Side-chain recognition between a minibinder and a cyclic nucleotide-binding domain protein

Target sequence: MTLQELFEEYAALKQYRPGEIIFKAGEAGIEMYLIQSGEVEIHNGKNLIRTLKPGDLFGEMALIGNEPRSATAIAKTHCNLIPVDENRFLFLVRQNPYFSLYVMEILATRLRSHV

Starting binder sequence: DNEEDERRFAEALEEILEKSNFSPDEAEEIKRLALAIANGDLSDEEILEAFRELIRIIARAARQ

The target is a cyclic nucleotide-binding domain-containing protein from Gammaproteobacteria, possibly a single domain of it. The site is mostly helical, with a nonpolar surface that includes Met61, Ile64, Phe89, Leu90, Val93, Pro97, Leu101, Met104, Leu107 and Leu111, alongside the charged Glu86, Arg94, Glu105 and Arg112. The binder has 64 residues in three helices. All structures and binding outcomes here are predicted by computation, not measured. Each step edits the reference, meaning the best binder so far, and is compared with it.

Step 1. Following F9P + R52N, the complex is predicted to be far less stable. In the reference, binder Phe9 lies against target Pro97, Tyr98 and Leu101, while binder Arg52 hydrogen-bonds to the backbone of target Ile64. The variant has no reliable pose. Proline may disturb the first helix, and asparagine may be too short to replace arginine.

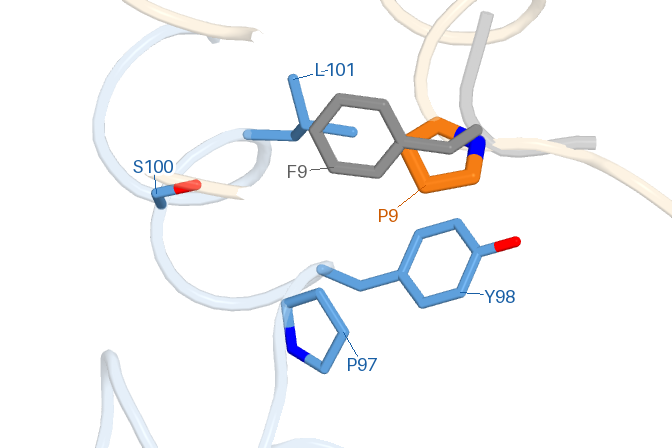
F9P beside target Pro97, Tyr98 and Leu101, with the old side chain gray, the new one orange and target residues blue. Throughout, dashed lines are the polar contacts of just the one model drawn; only those that persist from model to model count as bonds in the text.

Step 2. Should K19V + I30K + I37L be made, predicted recognition deteriorates sharply. Valine cannot keep the salt bridge from binder Lys19 to target Glu105, and lysine puts a charge where binder Ile30 meets target Met104. Binder residue 37 only grazes the target to begin with. With no dependable pose, the cause remains uncertain.

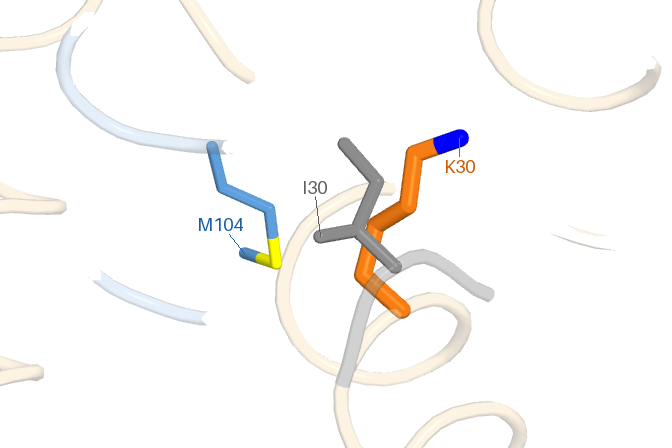
I30K near target Met104, with the variant laid onto the earlier design's pose.

Step 3. Following G40W + F51V, the target is expected to be bound far worse, and the binder's placement becomes uncertain. Binder Phe51 spans target Ile64, Phe89, Val93, Ser100 and Val103, a hollow that valine probably cannot fill. Tryptophan may also strain the binder loop at Gly40, near target Arg94.

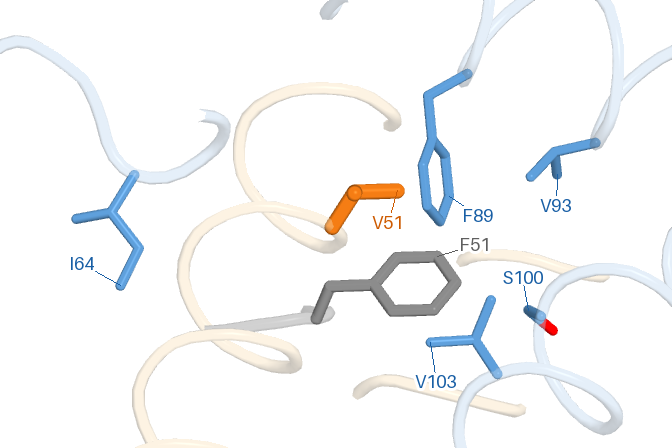
F51V among target Ile64, Phe89, Val93, Ser100 and Val103.

Step 4. Following F9I + L42Q + D44G, the modelled complex is less stable. Binder Ile9 keeps the packing partners of phenylalanine but loses the backbone hydrogen bond to target Tyr98. Binder Gln42 preserves a backbone bond to target Arg94, whereas Gly44 gives up the salt bridge to that arginine and most contact with target Leu90. Packing by binder Ile16, Ile47 and Phe51 also thins.

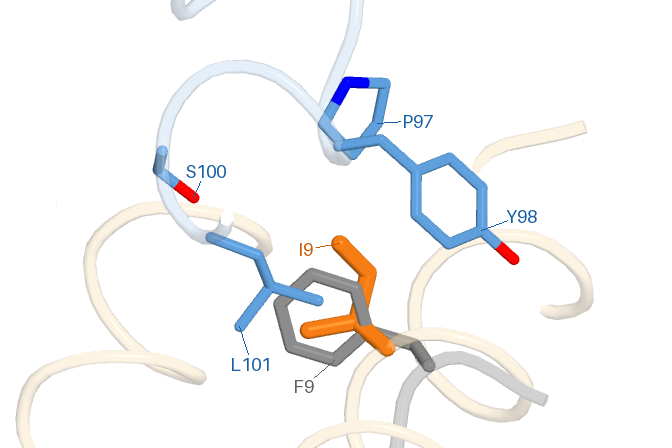
F9I beside target Pro97, Tyr98 and Leu101.

Step 5. Should L48N + I55V be made, computed recognition falls steeply, leaving no trustworthy pose. Binder Leu48 ordinarily rests on target Glu86, Phe89 and Leu90, and binder Ile55 on target Met61, Ile64 and Leu107. One edit adds polarity and the other shortens a side chain, so both plausibly weaken the nonpolar face of the third helix.

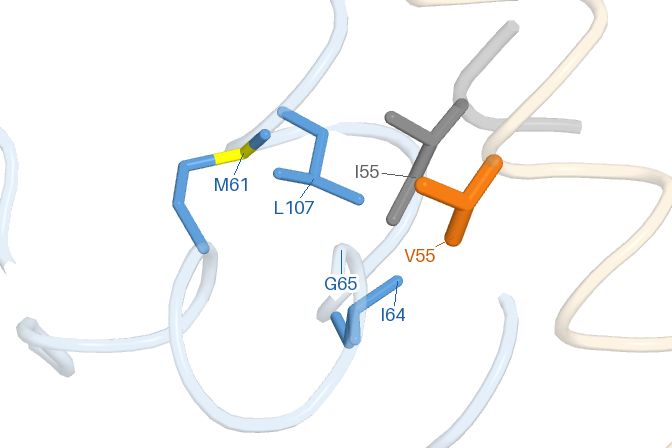
I55V near target Met61, Ile64 and Leu107.

Step 6. Following L48I + R52T, the target is predicted to be bound worse than by the reference. Binder Ile48 retains target Phe89 and Leu90 but no longer reaches Glu86. Binder Thr52 merely brushes target Ile64, without the hydrogen bond of arginine. Both replacements branch close to the backbone and may lack the necessary reach.

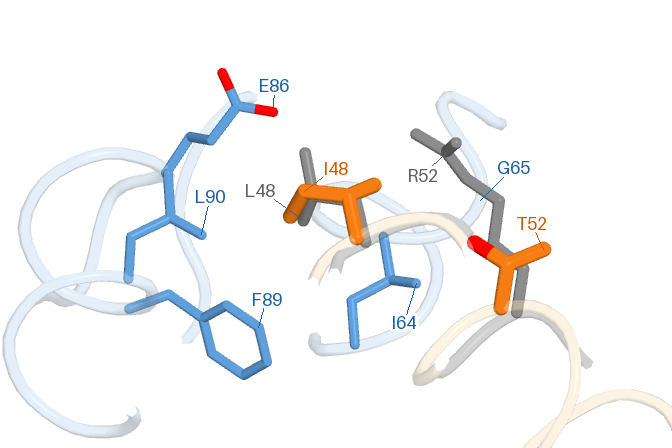
L48I + R52T near target Ile64, Glu86, Phe89 and Leu90.

Step 7. Following L13M + I30L + A38E, the complex is predicted to be about equally stable. Binder Met13 keeps target Leu101 but loses Met104, which binder Leu30 still touches. Binder Glu38 gains contact with target Pro97. These small changes may offset one another, and the reference stands.

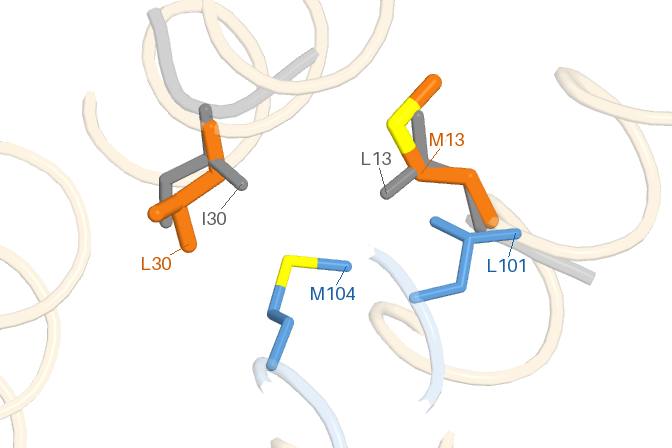
L13M + I30L beside target Leu101 and Met104.

Step 8. Should L54I + I55M be made, recognition is expected to improve. Binder Ile54 settles against target Met104, which leucine only skims. Binder Met55 has the same partners as isoleucine, target Met61, Ile64 and Leu107, but its longer, flexible chain may fit them better. Both edits enter the reference.

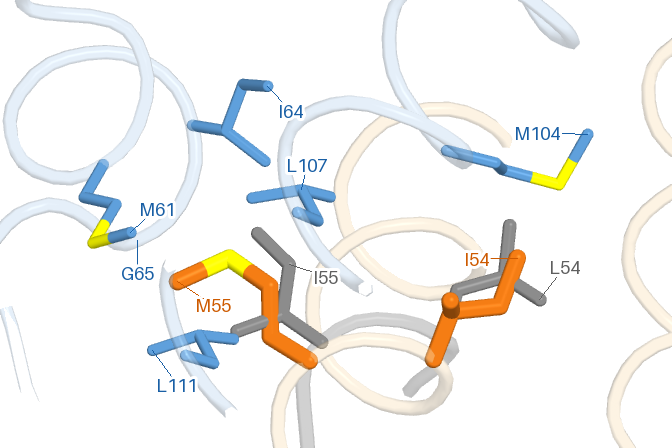
L54I + I55M near target Met61, Ile64, Met104 and Leu107.

Step 9. Following S20L + M55I + A62G, the target is bound worse in the model. Binder Leu20 adds packing on target Ala108 and Arg112, and the restored Ile55 keeps the partners of methionine, but binder Ile58 loses target Leu107. Binder Gly62, as marginal a contact as alanine, may loosen the helix end. The result is consistent with a preference for Met55 without isolating it.

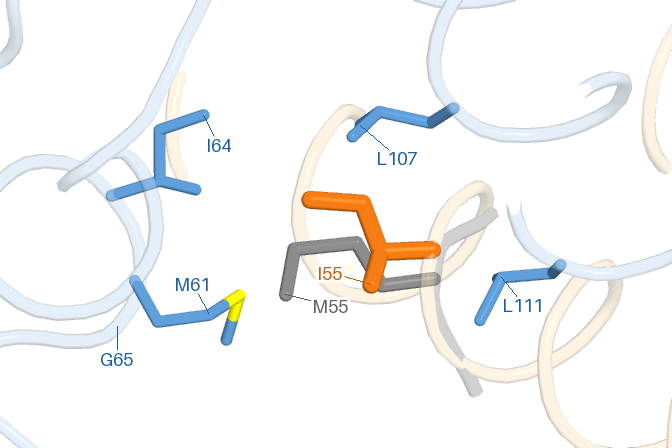
M55I near target Met61, Ile64 and Leu107.

Step 10. Following F9I + F51I + M55T, the predicted complex is much less stable and has no well-defined pose. The binder loses the rings that meet target Pro97 and Phe89, and a short, polar threonine replaces the methionine against target Met61. Too little nonpolar bulk is a likely explanation.

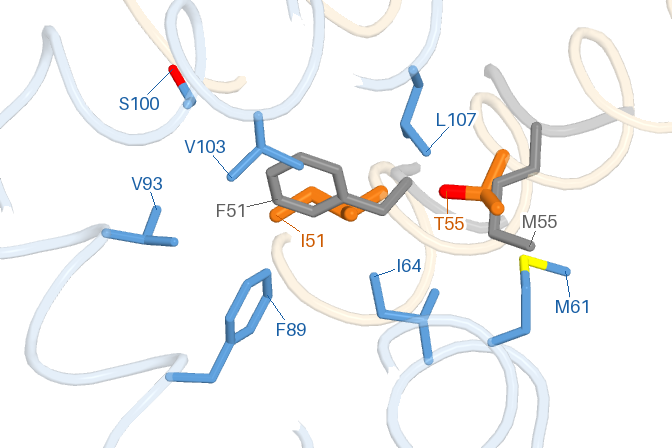
F51I + M55T near target Met61, Ile64, Phe89, Val93 and Leu107.

Step 11. Should A34S + F51M be made, modelled recognition deteriorates. Binder Ser34 largely loses the contact of alanine with target Met104. Binder Met51 holds target Phe89, Ser100 and Val103 but releases Ile64 and Val93. Unlike the variants with valine or isoleucine here, this one retains a pose, though methionine seems to cover less than the ring does.

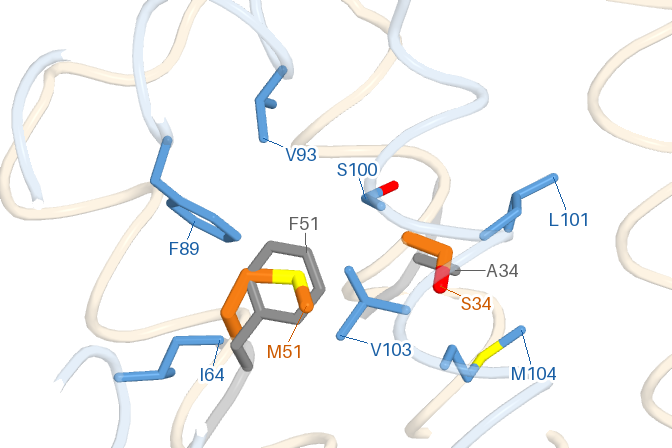
A34S + F51M near target Ile64, Phe89, Val93 and Met104.

Step 12. Following F9N + A62M, the target is expected to be bound much worse. Binder Asn9 makes only glancing contact with target Pro97, Tyr98 and Leu101, and the backbone hydrogen bond disappears. Binder Met62 gains packing on target Leu111 and Arg112, and binder Phe51 on target Met104. These gains apparently cannot compensate for a small polar residue at position 9.

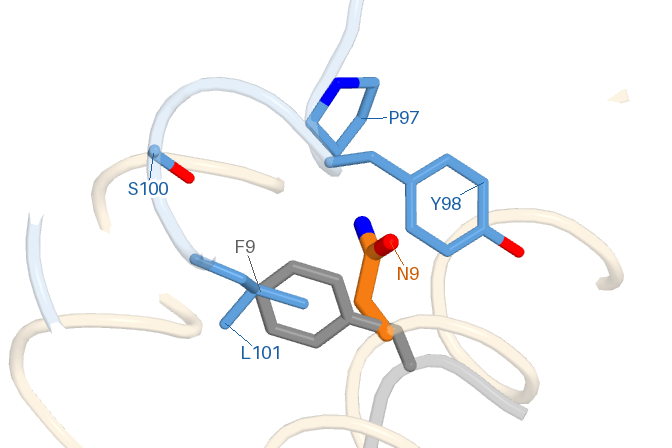
F9N beside target Pro97, Tyr98 and Leu101.

Step 13. Following L13F + I47L + L48Y, the computed complex is far less stable. Binder Phe13 and Leu47 keep their predecessors' partners, while Tyr48 adds packing on target Ile64 and a hydrogen bond to the backbone of target Leu63. Binder Phe9 loses its bond to target Tyr98. The contacts hardly explain so large a decline, though the added rings may crowd the fit.

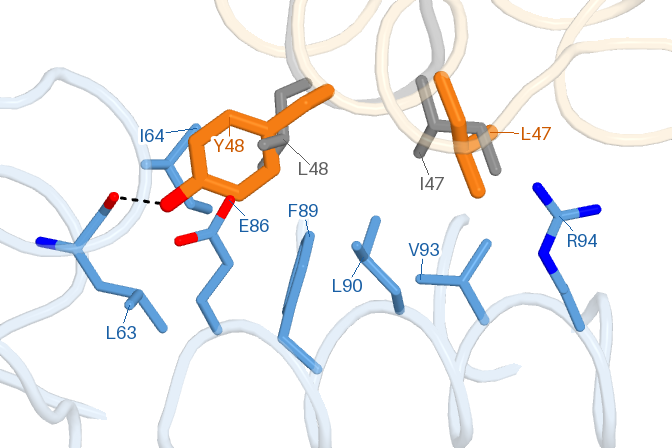
I47L + L48Y near target Leu63, Ile64, Phe89, Leu90 and Arg94.

Step 14. Should D5N + I37F be made, predicted recognition continues essentially unaltered. Binder residue 5 stays at the fringe of target Tyr98. Binder Phe37 now rests on target Ser100, a small polar residue that probably offers a ring little. Neither edit is kept.

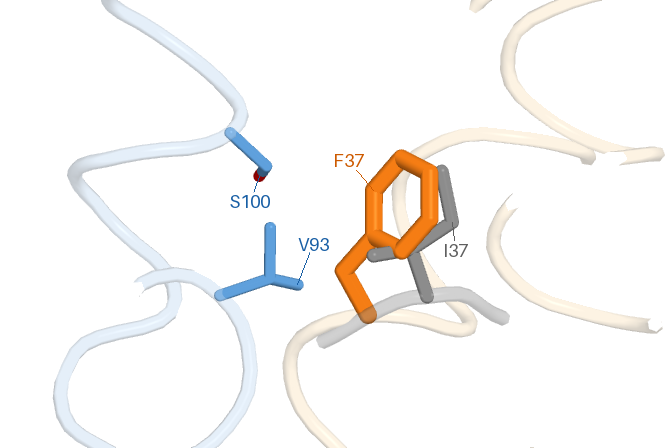
I37F near target Val93 and Ser100.

Step 15. Following F9W + D44N + L48M, the target is predicted to be bound better than by the reference. Binder Trp9 covers target Pro97, Tyr98 and Leu101, keeps the bond to Tyr98 and adds one to the Pro97 backbone, as the indole NH allows. Binder Asn44 replaces the salt bridge to target Arg94 with a hydrogen bond, and Met48 keeps the partners of leucine. Although binder Ile47 loses target Val93 and binder Phe51 loses target Ile64, all three edits are carried forward.

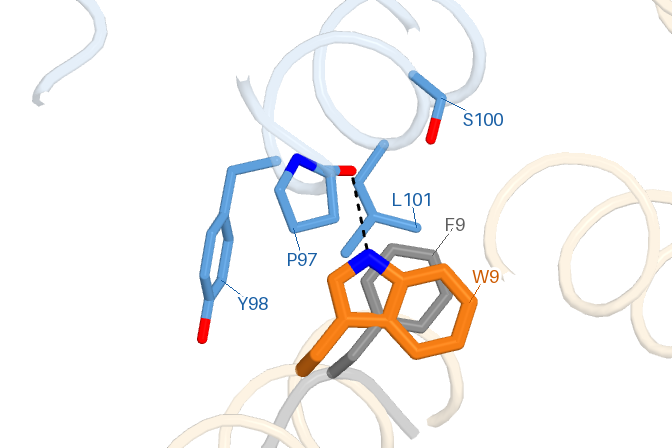
F9W beside target Pro97, Tyr98 and Leu101.

Step 16. Following A38L + M48L + I58Q, the modelled complex is much less stable. Binder Gln58 hydrogen-bonds to the backbone of target Leu107 but abandons Ala108 and Leu111, and binder Trp9 loses its bond to target Tyr98. Binder Leu38 gains target Pro97, and some packing appears elsewhere. Since Leu48 keeps the same partners and served in earlier references, polarity at position 58 is the likelier cause.

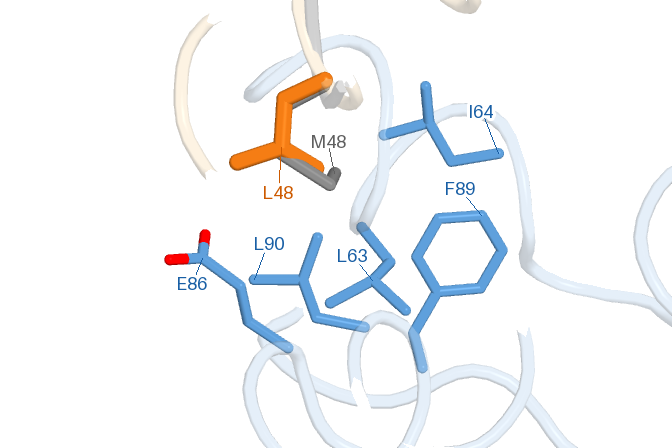
M48L near target Glu86, Phe89 and Leu90.

Step 17. Should D5E + N44L be made, recognition is expected to deteriorate. Binder Glu5 gains packing and a hydrogen bond with target Tyr98. Binder Leu44 lies against target Leu90 and Arg94 but cannot hydrogen-bond to the arginine. As with glycine in step 4, the result suggests that position 44 benefits from a polar group.

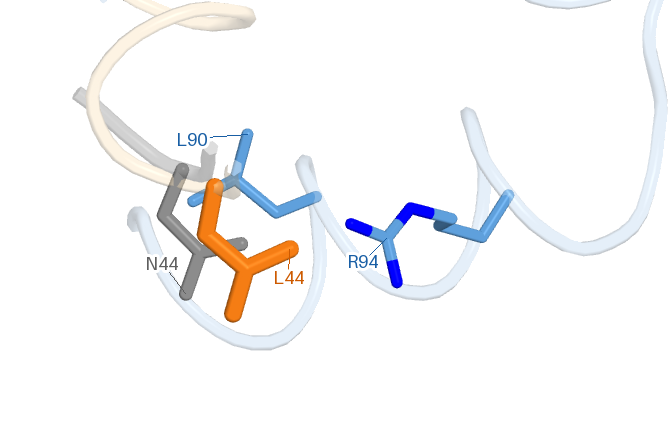
N44L beside target Leu90 and Arg94.

Step 18. Following W9F + N44D + E45K, computed binding is weaker than that of the reference. Binder Phe9 keeps the packing but loses the bond to the backbone of target Pro97. Binder Asp44 restores the salt bridge to target Arg94, binder Leu13 regains target Met104, and binder Lys45 makes no steady contact. Met48 is still present, which suggests that Trp9, Asn44 or both matter, although an indirect effect of Lys45 is possible.

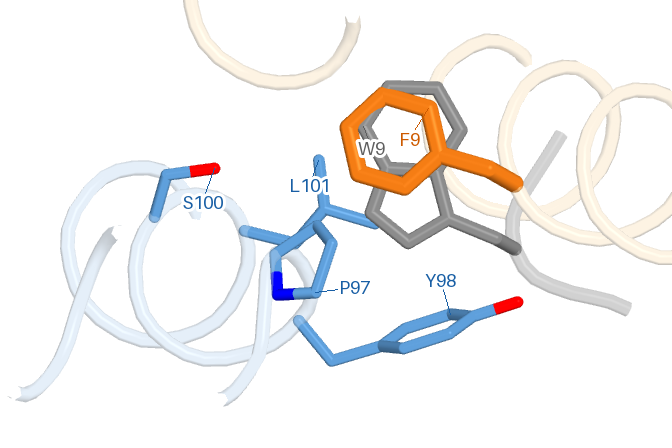
W9F beside target Pro97, Tyr98 and Leu101.

Step 19. Following A12I + F22Y + I37W, the complex is predicted to be far less stable, with no credible pose. All three binder positions lie at the margin: Ala12 near target Tyr98 and Leu101, Phe22 near target Ala108 and Arg112, and Ile37 near target Val93 and Ser100. Enlarging them may disturb the interface or the binder's own fold, although position 37 accepts phenylalanine in step 14.

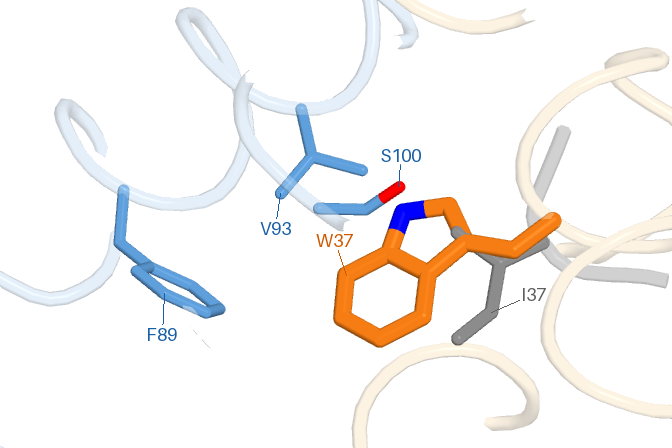
I37W near target Phe89, Val93 and Ser100, with the variant laid onto the earlier design's pose.

The best design overall comes from step 15 and carries F9W + D44N + L48M + L54I + I55M. It is predicted to bind far better than the starting binder, with a confidently modelled interface.

Final binder sequence: DNEEDERRWAEALEEILEKSNFSPDEAEEIKRLALAIANGDLSNEEIMEAFREIMRIIARAARQ

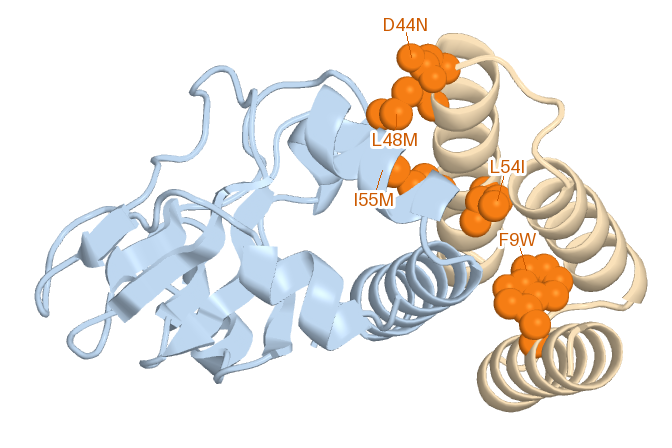
The whole final complex, with the target pale blue, the binder pale orange and side chains that differ from the start as orange spheres.

The predictions favor a large aromatic at binder position 9, preferably tryptophan, against target Pro97, Tyr98 and Leu101. Along the third helix they favor Phe51 against target Phe89 and Val103, methionine or leucine at 48 against target Leu90, Ile54 against target Met104, Met55 against target Met61 and Leu107, and Ile58 against target Leu111. Around this nonpolar core, they favor a hydrogen-bonding residue at 44 for target Arg94 and the long Arg52 for the backbone of target Ile64.

Because the edits come in groups, these preferences are inferences. The changes to avoid appear to be smaller or polar side chains at binder positions 9, 51, 55 and 58, asparagine or tyrosine at 48, and several bulky additions at the margin together. Extra contacts alone do not assure better predicted binding.